# Side-chain swaps in an antibody Fv against a T9SS sorting domain protein

The target is a bacterial T9SS type A sorting domain-containing protein.

Target sequence: MKRLESYHLSQNYPNPFNPCTEISYHLPKPSFVTLKVYDVLGREMMTLVNEKKPAGTYKINLNALGLESGIYFYQLKTEDFTEKKKMILLK

Starting Fv, with heavy chain (HC) and light chain (LC) each numbered sequentially: VH: EVQLVESGGGLVQPGGSLRLSCAASGFNFKEYVMHWVRQAPGKGLEWVASIAPYRQKAYYADSVKGRFTISADTSKNTAYLQMNSLRAEDTAVYYCARSPPTPGLDYWGQGTLVTVSS VL: DIQMTQSPSSLSASVGDRVTITCRASQSILHFLAWYQQKPGKAPKLLIYSADELESGVPSRFSGSRSGTDFTLTISSLQPEDFATYYCQQSYGRSITFGQGTKVEIK

Structure prediction before any mutation:
């Protein structure tokens, strides 16, 4: 596997999910990371990461027990990077 | 600091009722799932119920469904377990625990003993 | 419900030994598996979450791994303070299931 030289946010797996899914991301350098989940109206539903992390690849397990079926977005944000992806919860 | 303090345990006769409380502090209560897990004397851990306080969405083990009700009051940062139609096999230490959306049950209370006997 | 079959039910080992405890899930749970340590009279303590992630403050001699539906907790060099009962736990579905527990006794 090649070493990643840039930030990366993966599509969650499985997708659609019920109620569990995995989200991966990569940091090319130490970064203060937020990873948050939003609904289709842009309401913040939960925070998965909110801390400084060293360079590396990370996997987050999400159990969306407290959410209803629907479309959600998760957004990775650092000082130098912002990306969001859609995920589909089917209960 | 995160704290979970259970209360309300005691001795009760079969068929009786009891309400447990779990007072939470040191974290944003509505961001976590709250759980009740019990342990009968000399036995293993058994999950009882969970609630996501913001959505008031609750889930139950089959062994307690229809008899126990988990609830949460976000204004008091407190989870509750209403236990009705108690049976001898419900005798256990009842722990309250939390989980973030990602990792396991990362903080547990001290437990409160419920004894169901004649 | 997803059943977790934990083995062995108990074991005895010497300080410094490598200890391995296993759990098998009755269906796929991805990495939604945690390990707990419980000492007598105390609440359980989270050791490992997401199958292989070490909880903050837990010694590095503890590690977790997954192969399909088989999960392993390893203590690379058993210490006297590791005398306890260990539980695996799944949280993949709408229910939570614990394994039956493994009592680790120091010879």

All structures and changes in binding described here are predicted, and none is measured.

## The LC loops and CDR-H3

The first mutant swaps LC tyrosine 92 to phenylalanine in CDR-L3, where the tyrosine rests against target Cys20. Under this swap, predicted binding is essentially unaffected, and the starting design remains the reference, the best design so far on which each mutant is built. LC Phe92 keeps the contact, suggesting that the hydroxyl is dispensable. Elsewhere, LC Asp52 gains a salt bridge to target Lys59, and HC Arg55 no longer lies near the like-charged target Arg43.

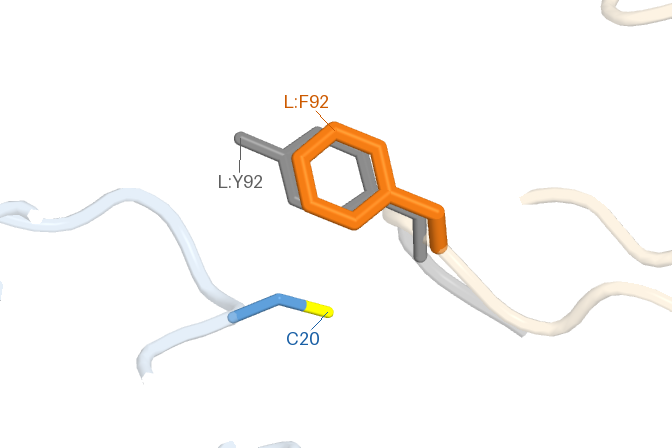
LC tyrosine 92 (gray, old) to phenylalanine (orange, new), beside target Cys20 (blue). In every panel, a dashed line is a polar contact in that particular model; some don't hold up in repeat predictions, and the text doesn't count them.

In CDR-L2, LC glutamate 53 to lysine reverses the charge of a residue with no consistent target contact. The predictions would seem to leave affinity about where it was, and the swap is not kept. LC Lys53 only grazes target Lys59, so the position is probably too peripheral for its charge to matter much.

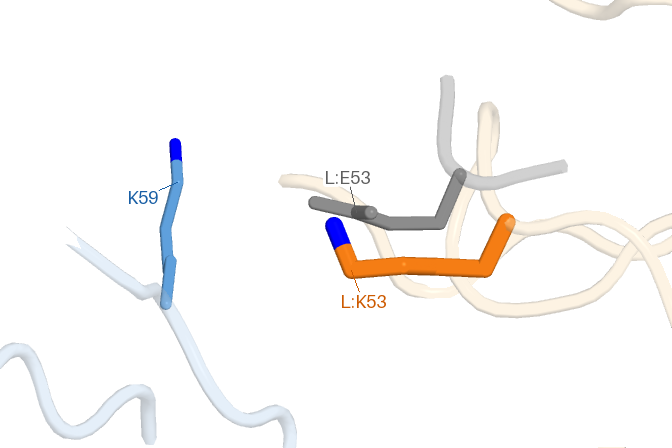
LC glutamate 53 to lysine, with target Lys59.

LC phenylalanine 32 to threonine replaces a CDR-L1 ring that lies against target Cys20, Thr21, Asn61, Leu62 and Asn63. Against the reference, this mutant is predicted to be a poorer binder, and it is dropped. Its bound arrangement cannot be modelled reliably. A short, branched side chain is unlikely to span the target strands as the ring does.

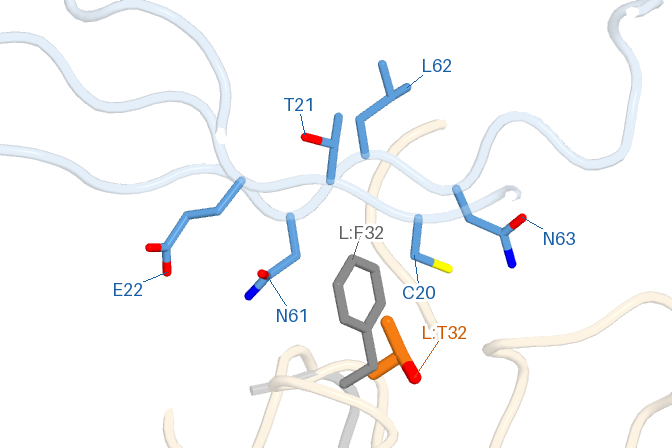
LC phenylalanine 32 to threonine, with target Cys20 to Glu22 and Asn61 to Asn63.

LC tyrosine 92 to leucine puts an aliphatic side chain in place of the ring touching target Cys20. Computed affinity after the swap stands below that of the reference, so tyrosine stays. The new contacts are uncertain, but since phenylalanine is tolerated, the position may need a flat aromatic face more than hydrophobicity alone.

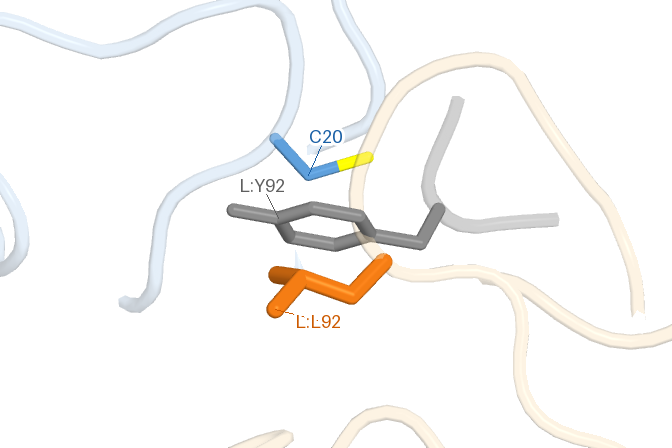
LC tyrosine 92 to leucine, with target Cys20.

In CDR-H3, HC threonine 102 to serine removes a methyl group from a residue that brushes target Leu48, Ile60 and Asn61. Once this swap is made, binding is expected to stay about level with the reference, which is retained. HC Ser102 brushes only Asn61. Elsewhere, target Lys91 loses its hydrogen bond to HC Tyr59 and lies near the like-charged LC Arg94, while LC Phe32 eases off target Asn63. The methyl group apparently contributes little.

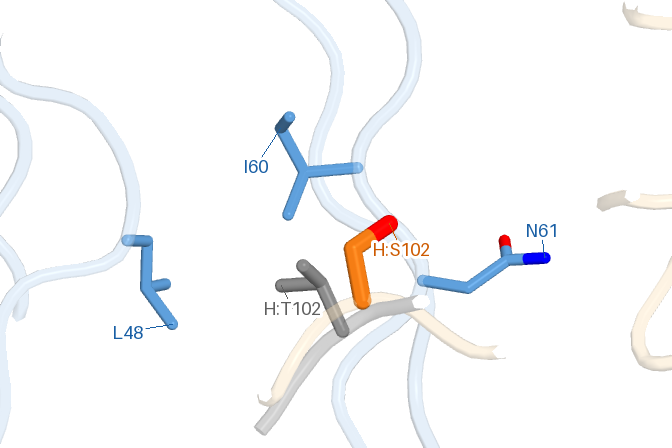
HC threonine 102 to serine, with target Leu48, Ile60 and Asn61.

## CDR-H2 and the LC aromatic positions

A double mutant combines HC arginine 55 to phenylalanine with LC phenylalanine 32 to tyrosine. The arginine, in CDR-H2, touches target Gly66 and sits near target Arg43, while the LC ring covers the target strands around Cys20 and Asn61. For this mutant, binding probably deteriorates, according to the prediction, and neither swap is kept. No dependable structure emerges. The added hydroxyl may crowd a snug site, but its effect cannot be separated from the loss of the arginine.

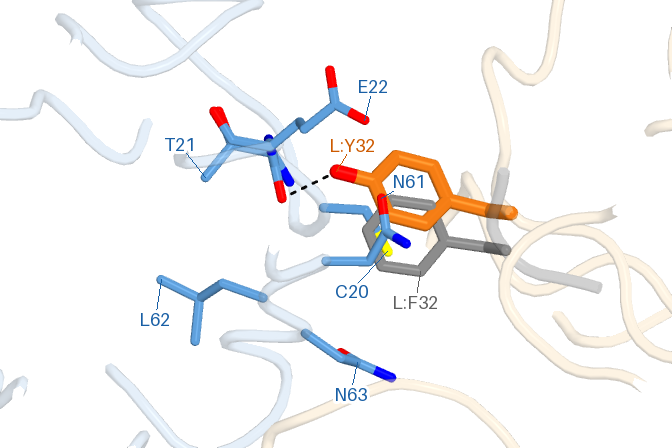
LC phenylalanine 32 to tyrosine, with target Cys20 to Glu22 and Asn61 to Asn63.

HC tyrosine 54 to arginine alters a CDR-H2 residue that makes no lasting contact with the target. Under this swap, predicted binding is better, and the mutant becomes the reference. HC Arg54 hydrogen-bonds to the backbone of target Met45. The LC Gly93 backbone also gains a hydrogen bond to target Asn63, while HC Tyr59 loses its bond to target Lys91. The likely advantage is that a long, flexible donor can reach a backbone carbonyl that the stiffer tyrosine misses.

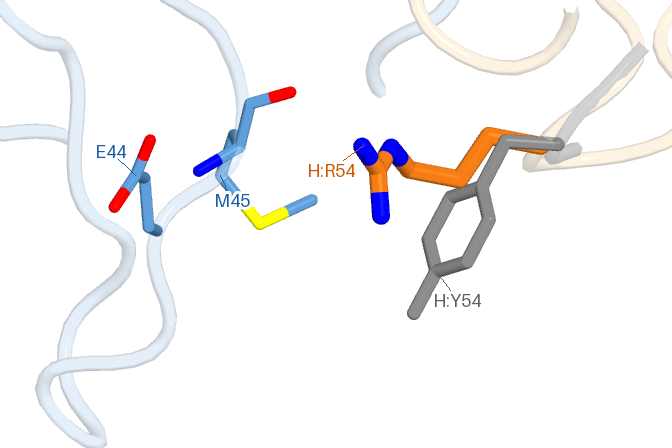
HC tyrosine 54 to arginine, with target Glu44 and Met45.

LC phenylalanine 32 to tryptophan enlarges the ring that now contacts target Cys20, Thr21, Asn61 and Leu62. It would seem that this leaves computed affinity far lower, and the swap is discarded. The indole cannot be placed with confidence. Because the smaller threonine also fares poorly, the site appears closely matched to a phenyl ring.

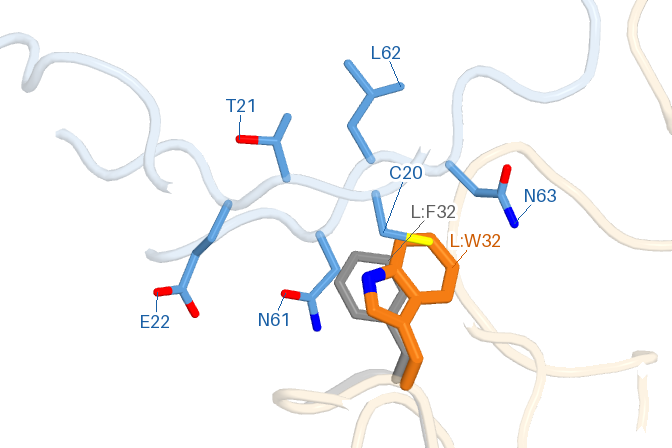
LC phenylalanine 32 to tryptophan, with target Cys20 to Glu22 and Asn61 to Asn63.

HC lysine 57 to glutamine, in CDR-H2, is paired with LC tyrosine 92 to methionine. The lysine lightly touches target Leu65 and Glu68, and the tyrosine leans on target Cys20. Against the reference, the pair is predicted to make a much poorer binder and is set aside. The contacts are unresolved. Loss of the ring would fit the leucine result, although removing a positive charge near Glu68 may also contribute.

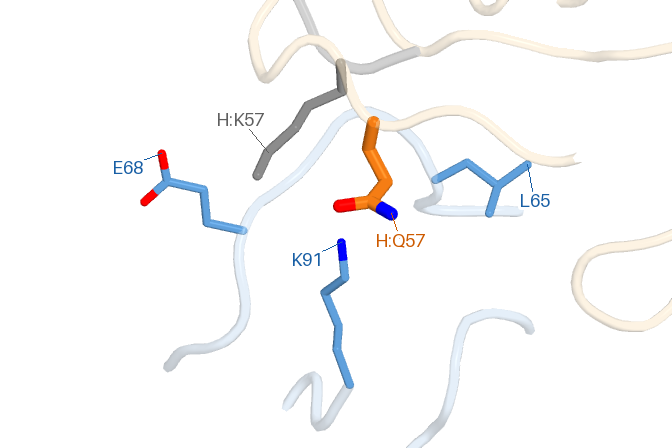
HC lysine 57 to glutamine, with target Leu65, Glu68 and Lys91.

## CDR-L3 and CDR-L1

LC arginine 94 to proline changes a CDR-L3 residue that hydrogen-bonds to target Asn18 and lies along target Leu65 and Lys91. Predicted affinity after the swap stands far below that of the reference, which is unchanged. There is no trustworthy model of the complex. Proline cannot donate a hydrogen bond and restricts the backbone, so it may both remove contacts and distort the loop.

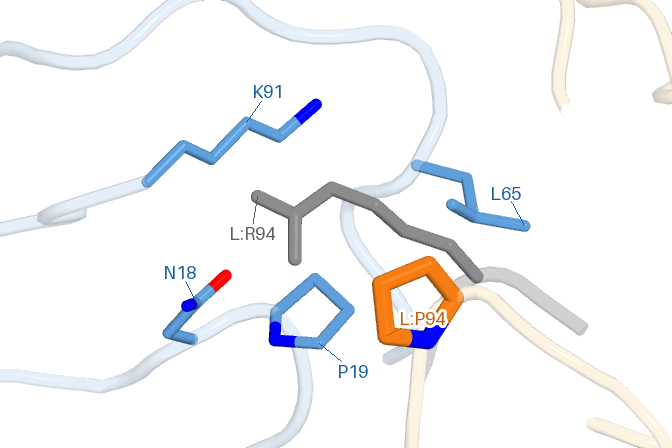
LC arginine 94 to proline, with target Asn18, Pro19, Leu65 and Lys91.

LC histidine 31 to serine shortens a CDR-L1 side chain that hydrogen-bonds to target Glu22 and presses against target Lys59. The histidine's backbone also bonds to target Glu22 and Asn61. Once serine is in place, binding is expected to increase greatly, and this mutant becomes the reference. LC Ser31 preserves the backbone bonds and forms a hydrogen bond to Lys59. A small hydroxyl plausibly suits the lysine's amino group better than a bulky imidazole does, outweighing the lost side-chain bond to Glu22.

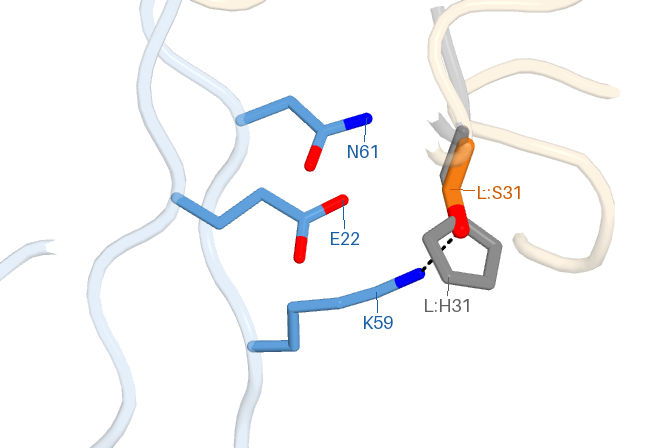
LC histidine 31 to serine, with target Glu22, Lys59 and Asn61.

The next mutant joins LC phenylalanine 32 to aspartate with LC serine 50 to asparagine. The ring spans target Cys20, Thr21 and Asn61 to Asn63, and the CDR-L2 serine hydrogen-bonds to Asn61. For this mutant, modelled binding probably deteriorates sharply, and both swaps are rejected. Its bound geometry is uncertain. Burying a carboxylate in place of the ring is likely to be costly, though the asparagine could also disturb the bond to Asn61.

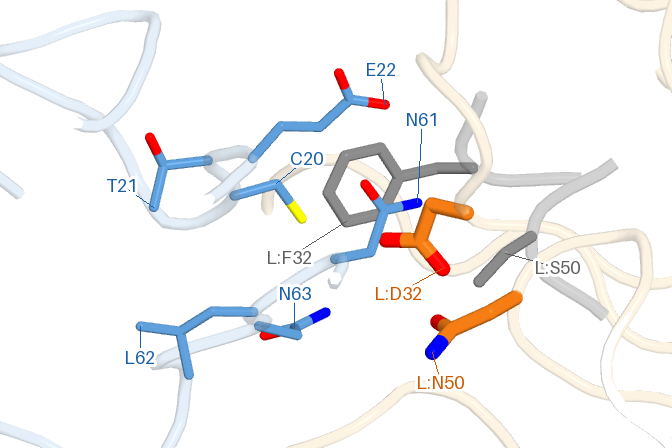
LC phenylalanine 32 to aspartate and LC serine 50 to asparagine, with target Cys20 to Glu22 and Asn61 to Asn63.

LC tyrosine 92 to phenylalanine returns on a reference that now carries HC Arg54 and LC Ser31, with the tyrosine still against target Cys20. Under the swap, predicted binding is better, and the mutant is adopted as the reference. LC Phe92 holds the same contact, and HC Thr102 settles against target Asn61. The earlier neutral result suggests that the benefit depends on the surrounding sequence, but the local contacts do not explain it.

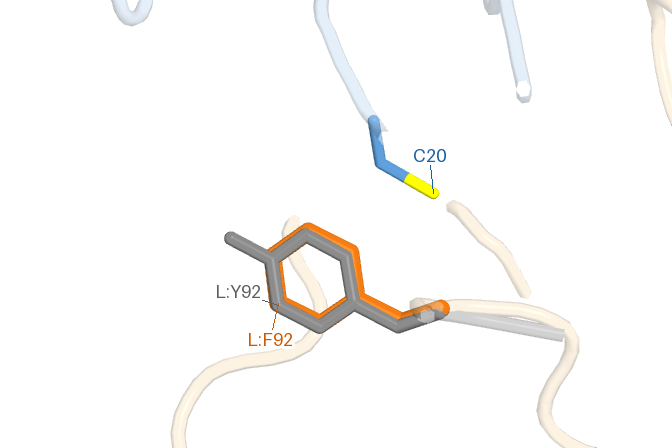
LC tyrosine 92 to phenylalanine, with target Cys20.

## The loops around target Asn63 and Leu65

HC arginine 55 to asparagine is combined with LC phenylalanine 32 to glutamate. In this reference, the arginine hydrogen-bonds to the backbone of target Leu65 and Leu67, lies along Gly66 to Glu68, and forms a salt bridge with Glu68. The ring still spans the target strands around Cys20 and Asn61. It would seem that the pair leaves predicted affinity much lower, and it is not carried forward. No reliable complex is obtained. The glutamate is a plausible cause, given the other results at LC position 32, but this mutant does not isolate it.

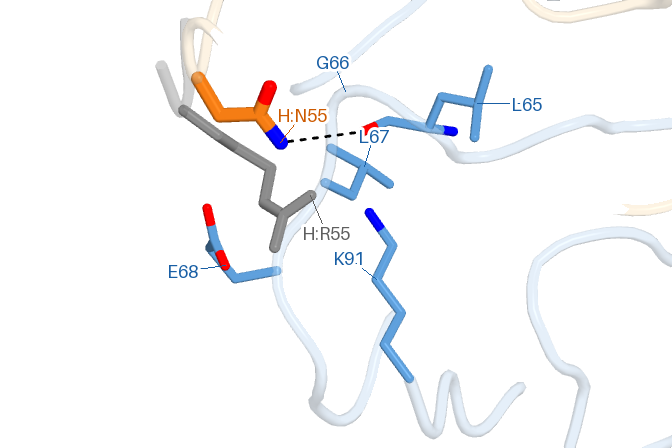
HC arginine 55 to asparagine, with target Leu65 to Glu68 and Lys91.

HC proline 101 to asparagine replaces a CDR-H3 residue that rests on target Met46 and shares a backbone-to-backbone hydrogen bond with target Asn63. Against the reference, the mutant is predicted to be a far poorer binder, so proline stays. HC Asn101 still touches Met46, but the backbone bond is gone. HC Arg55 also loses its bond to target Leu65 and its packing against target Leu67 and Glu68. New hydrogen bonds from HC Tyr59 to the Leu65 backbone and from LC Ser31 to target Glu22 do not appear to compensate. Proline probably holds the loop in a shape that pairs with the target backbone.

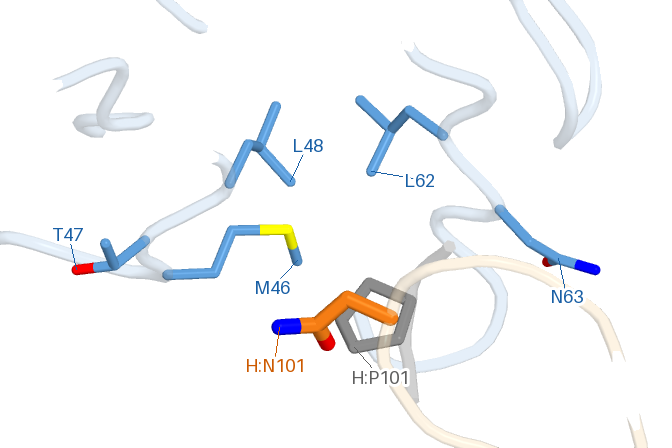
HC proline 101 to asparagine, with target Met46 to Leu48, Leu62 and Asn63.

HC arginine 55 to asparagine is next paired with LC arginine 94 to tyrosine. The HC arginine runs along target Leu65 to Glu68. The LC arginine hydrogen-bonds to target Asn18, touches Pro19 and Leu65, and sits near the positive charge of target Lys91. Computed affinity after these swaps stands above that of the reference, and both are carried forward.

HC Asn55 touches target Gly66 and hydrogen-bonds to Glu68 and to the backbone of Leu65 and Gly66. LC Tyr94 keeps the bond to target Asn18 and lays its ring against Asn18, Pro19 and Leu65. HC Arg54 also recovers its bond to the target Met45 backbone, which had lapsed in the reference. Relief of repulsion near Lys91 and a compact polar fit to the target loop may both help, but neither swap can be credited alone.

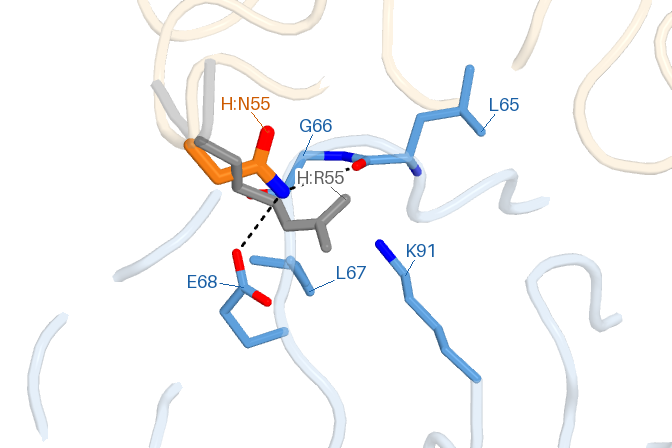
HC arginine 55 to asparagine, with target Leu65 to Glu68 and Lys91.

LC serine 91 to tyrosine adds a large ring at a CDR-L3 position whose backbone hydrogen-bonds to target Asn63. Once this swap is made, binding is expected to decrease relative to the reference, and serine is retained. The backbone bond survives, but HC Thr102 loses its hydrogen bond to the backbone of target Asn61 and meets target Leu48, while LC Phe32 gains contact with target Glu22. The extra bulk may shift neighbouring loops into a less favorable arrangement.

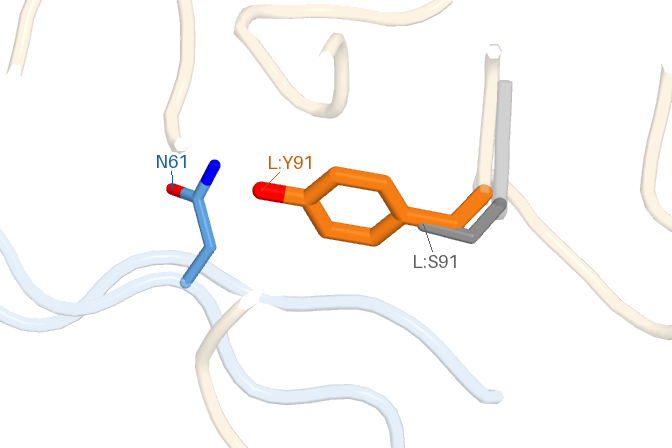
LC serine 91 to tyrosine, with target Asn61.

## The whole interface

The best design carries HC tyrosine 54 to arginine, HC arginine 55 to asparagine, LC histidine 31 to serine, LC tyrosine 92 to phenylalanine and LC arginine 94 to tyrosine. It is predicted to bind far better than the starting design, and its interface is modelled with confidence.

Final sequence: VH: EVQLVESGGGLVQPGGSLRLSCAASGFNFKEYVMHWVRQAPGKGLEWVASIAPRNQKAYYADSVKGRFTISADTSKNTAYLQMNSLRAEDTAVYYCARSPPTPGLDYWGQGTLVTVSS VL: DIQMTQSPSSLSASVGDRVTITCRASQSILSFLAWYQQKPGKAPKLLIYSADELESGVPSRFSGSRSGTDFTLTISSLQPEDFATYYCQQSFGYSITFGQGTKVEIK

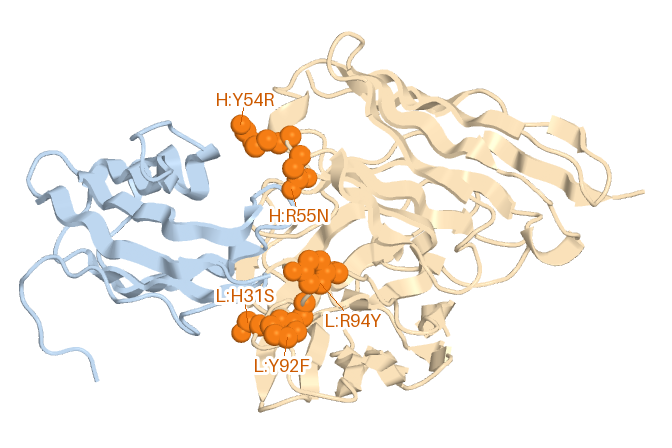
The final complex, with the target pale blue, the binder pale orange and side chains that differ from the start as orange spheres.

The predictions favor a binder that grips target Asn61 to Asn63 through packing and hydrogen bonds. LC Phe32 bridges this strand and target Cys20. LC Ser31, LC Ser50 and HC Thr102 bond to Asn61, while the backbones of HC Pro101, LC Ser91 and LC Gly93 bond to Asn63. Target Leu65 is cradled by HC Val33, Ala52 and Tyr59 together with LC Tyr94.

Around this core, they favor small polar side chains at LC positions 31 and 91, an aromatic ring at LC 92, and a long hydrogen-bond donor at HC 54. HC Asn55 and LC Tyr94 are favored as a pair, while the swaps tried at LC 53 and HC 102 make little difference. The predictions weigh against shrinking or enlarging LC Phe32 and, on the weaker evidence of double mutants, against giving it a hydroxyl or a negative charge. They also disfavor an aliphatic residue at LC 92, bulk at LC 91, proline at LC 94 and loss of the proline at HC 101.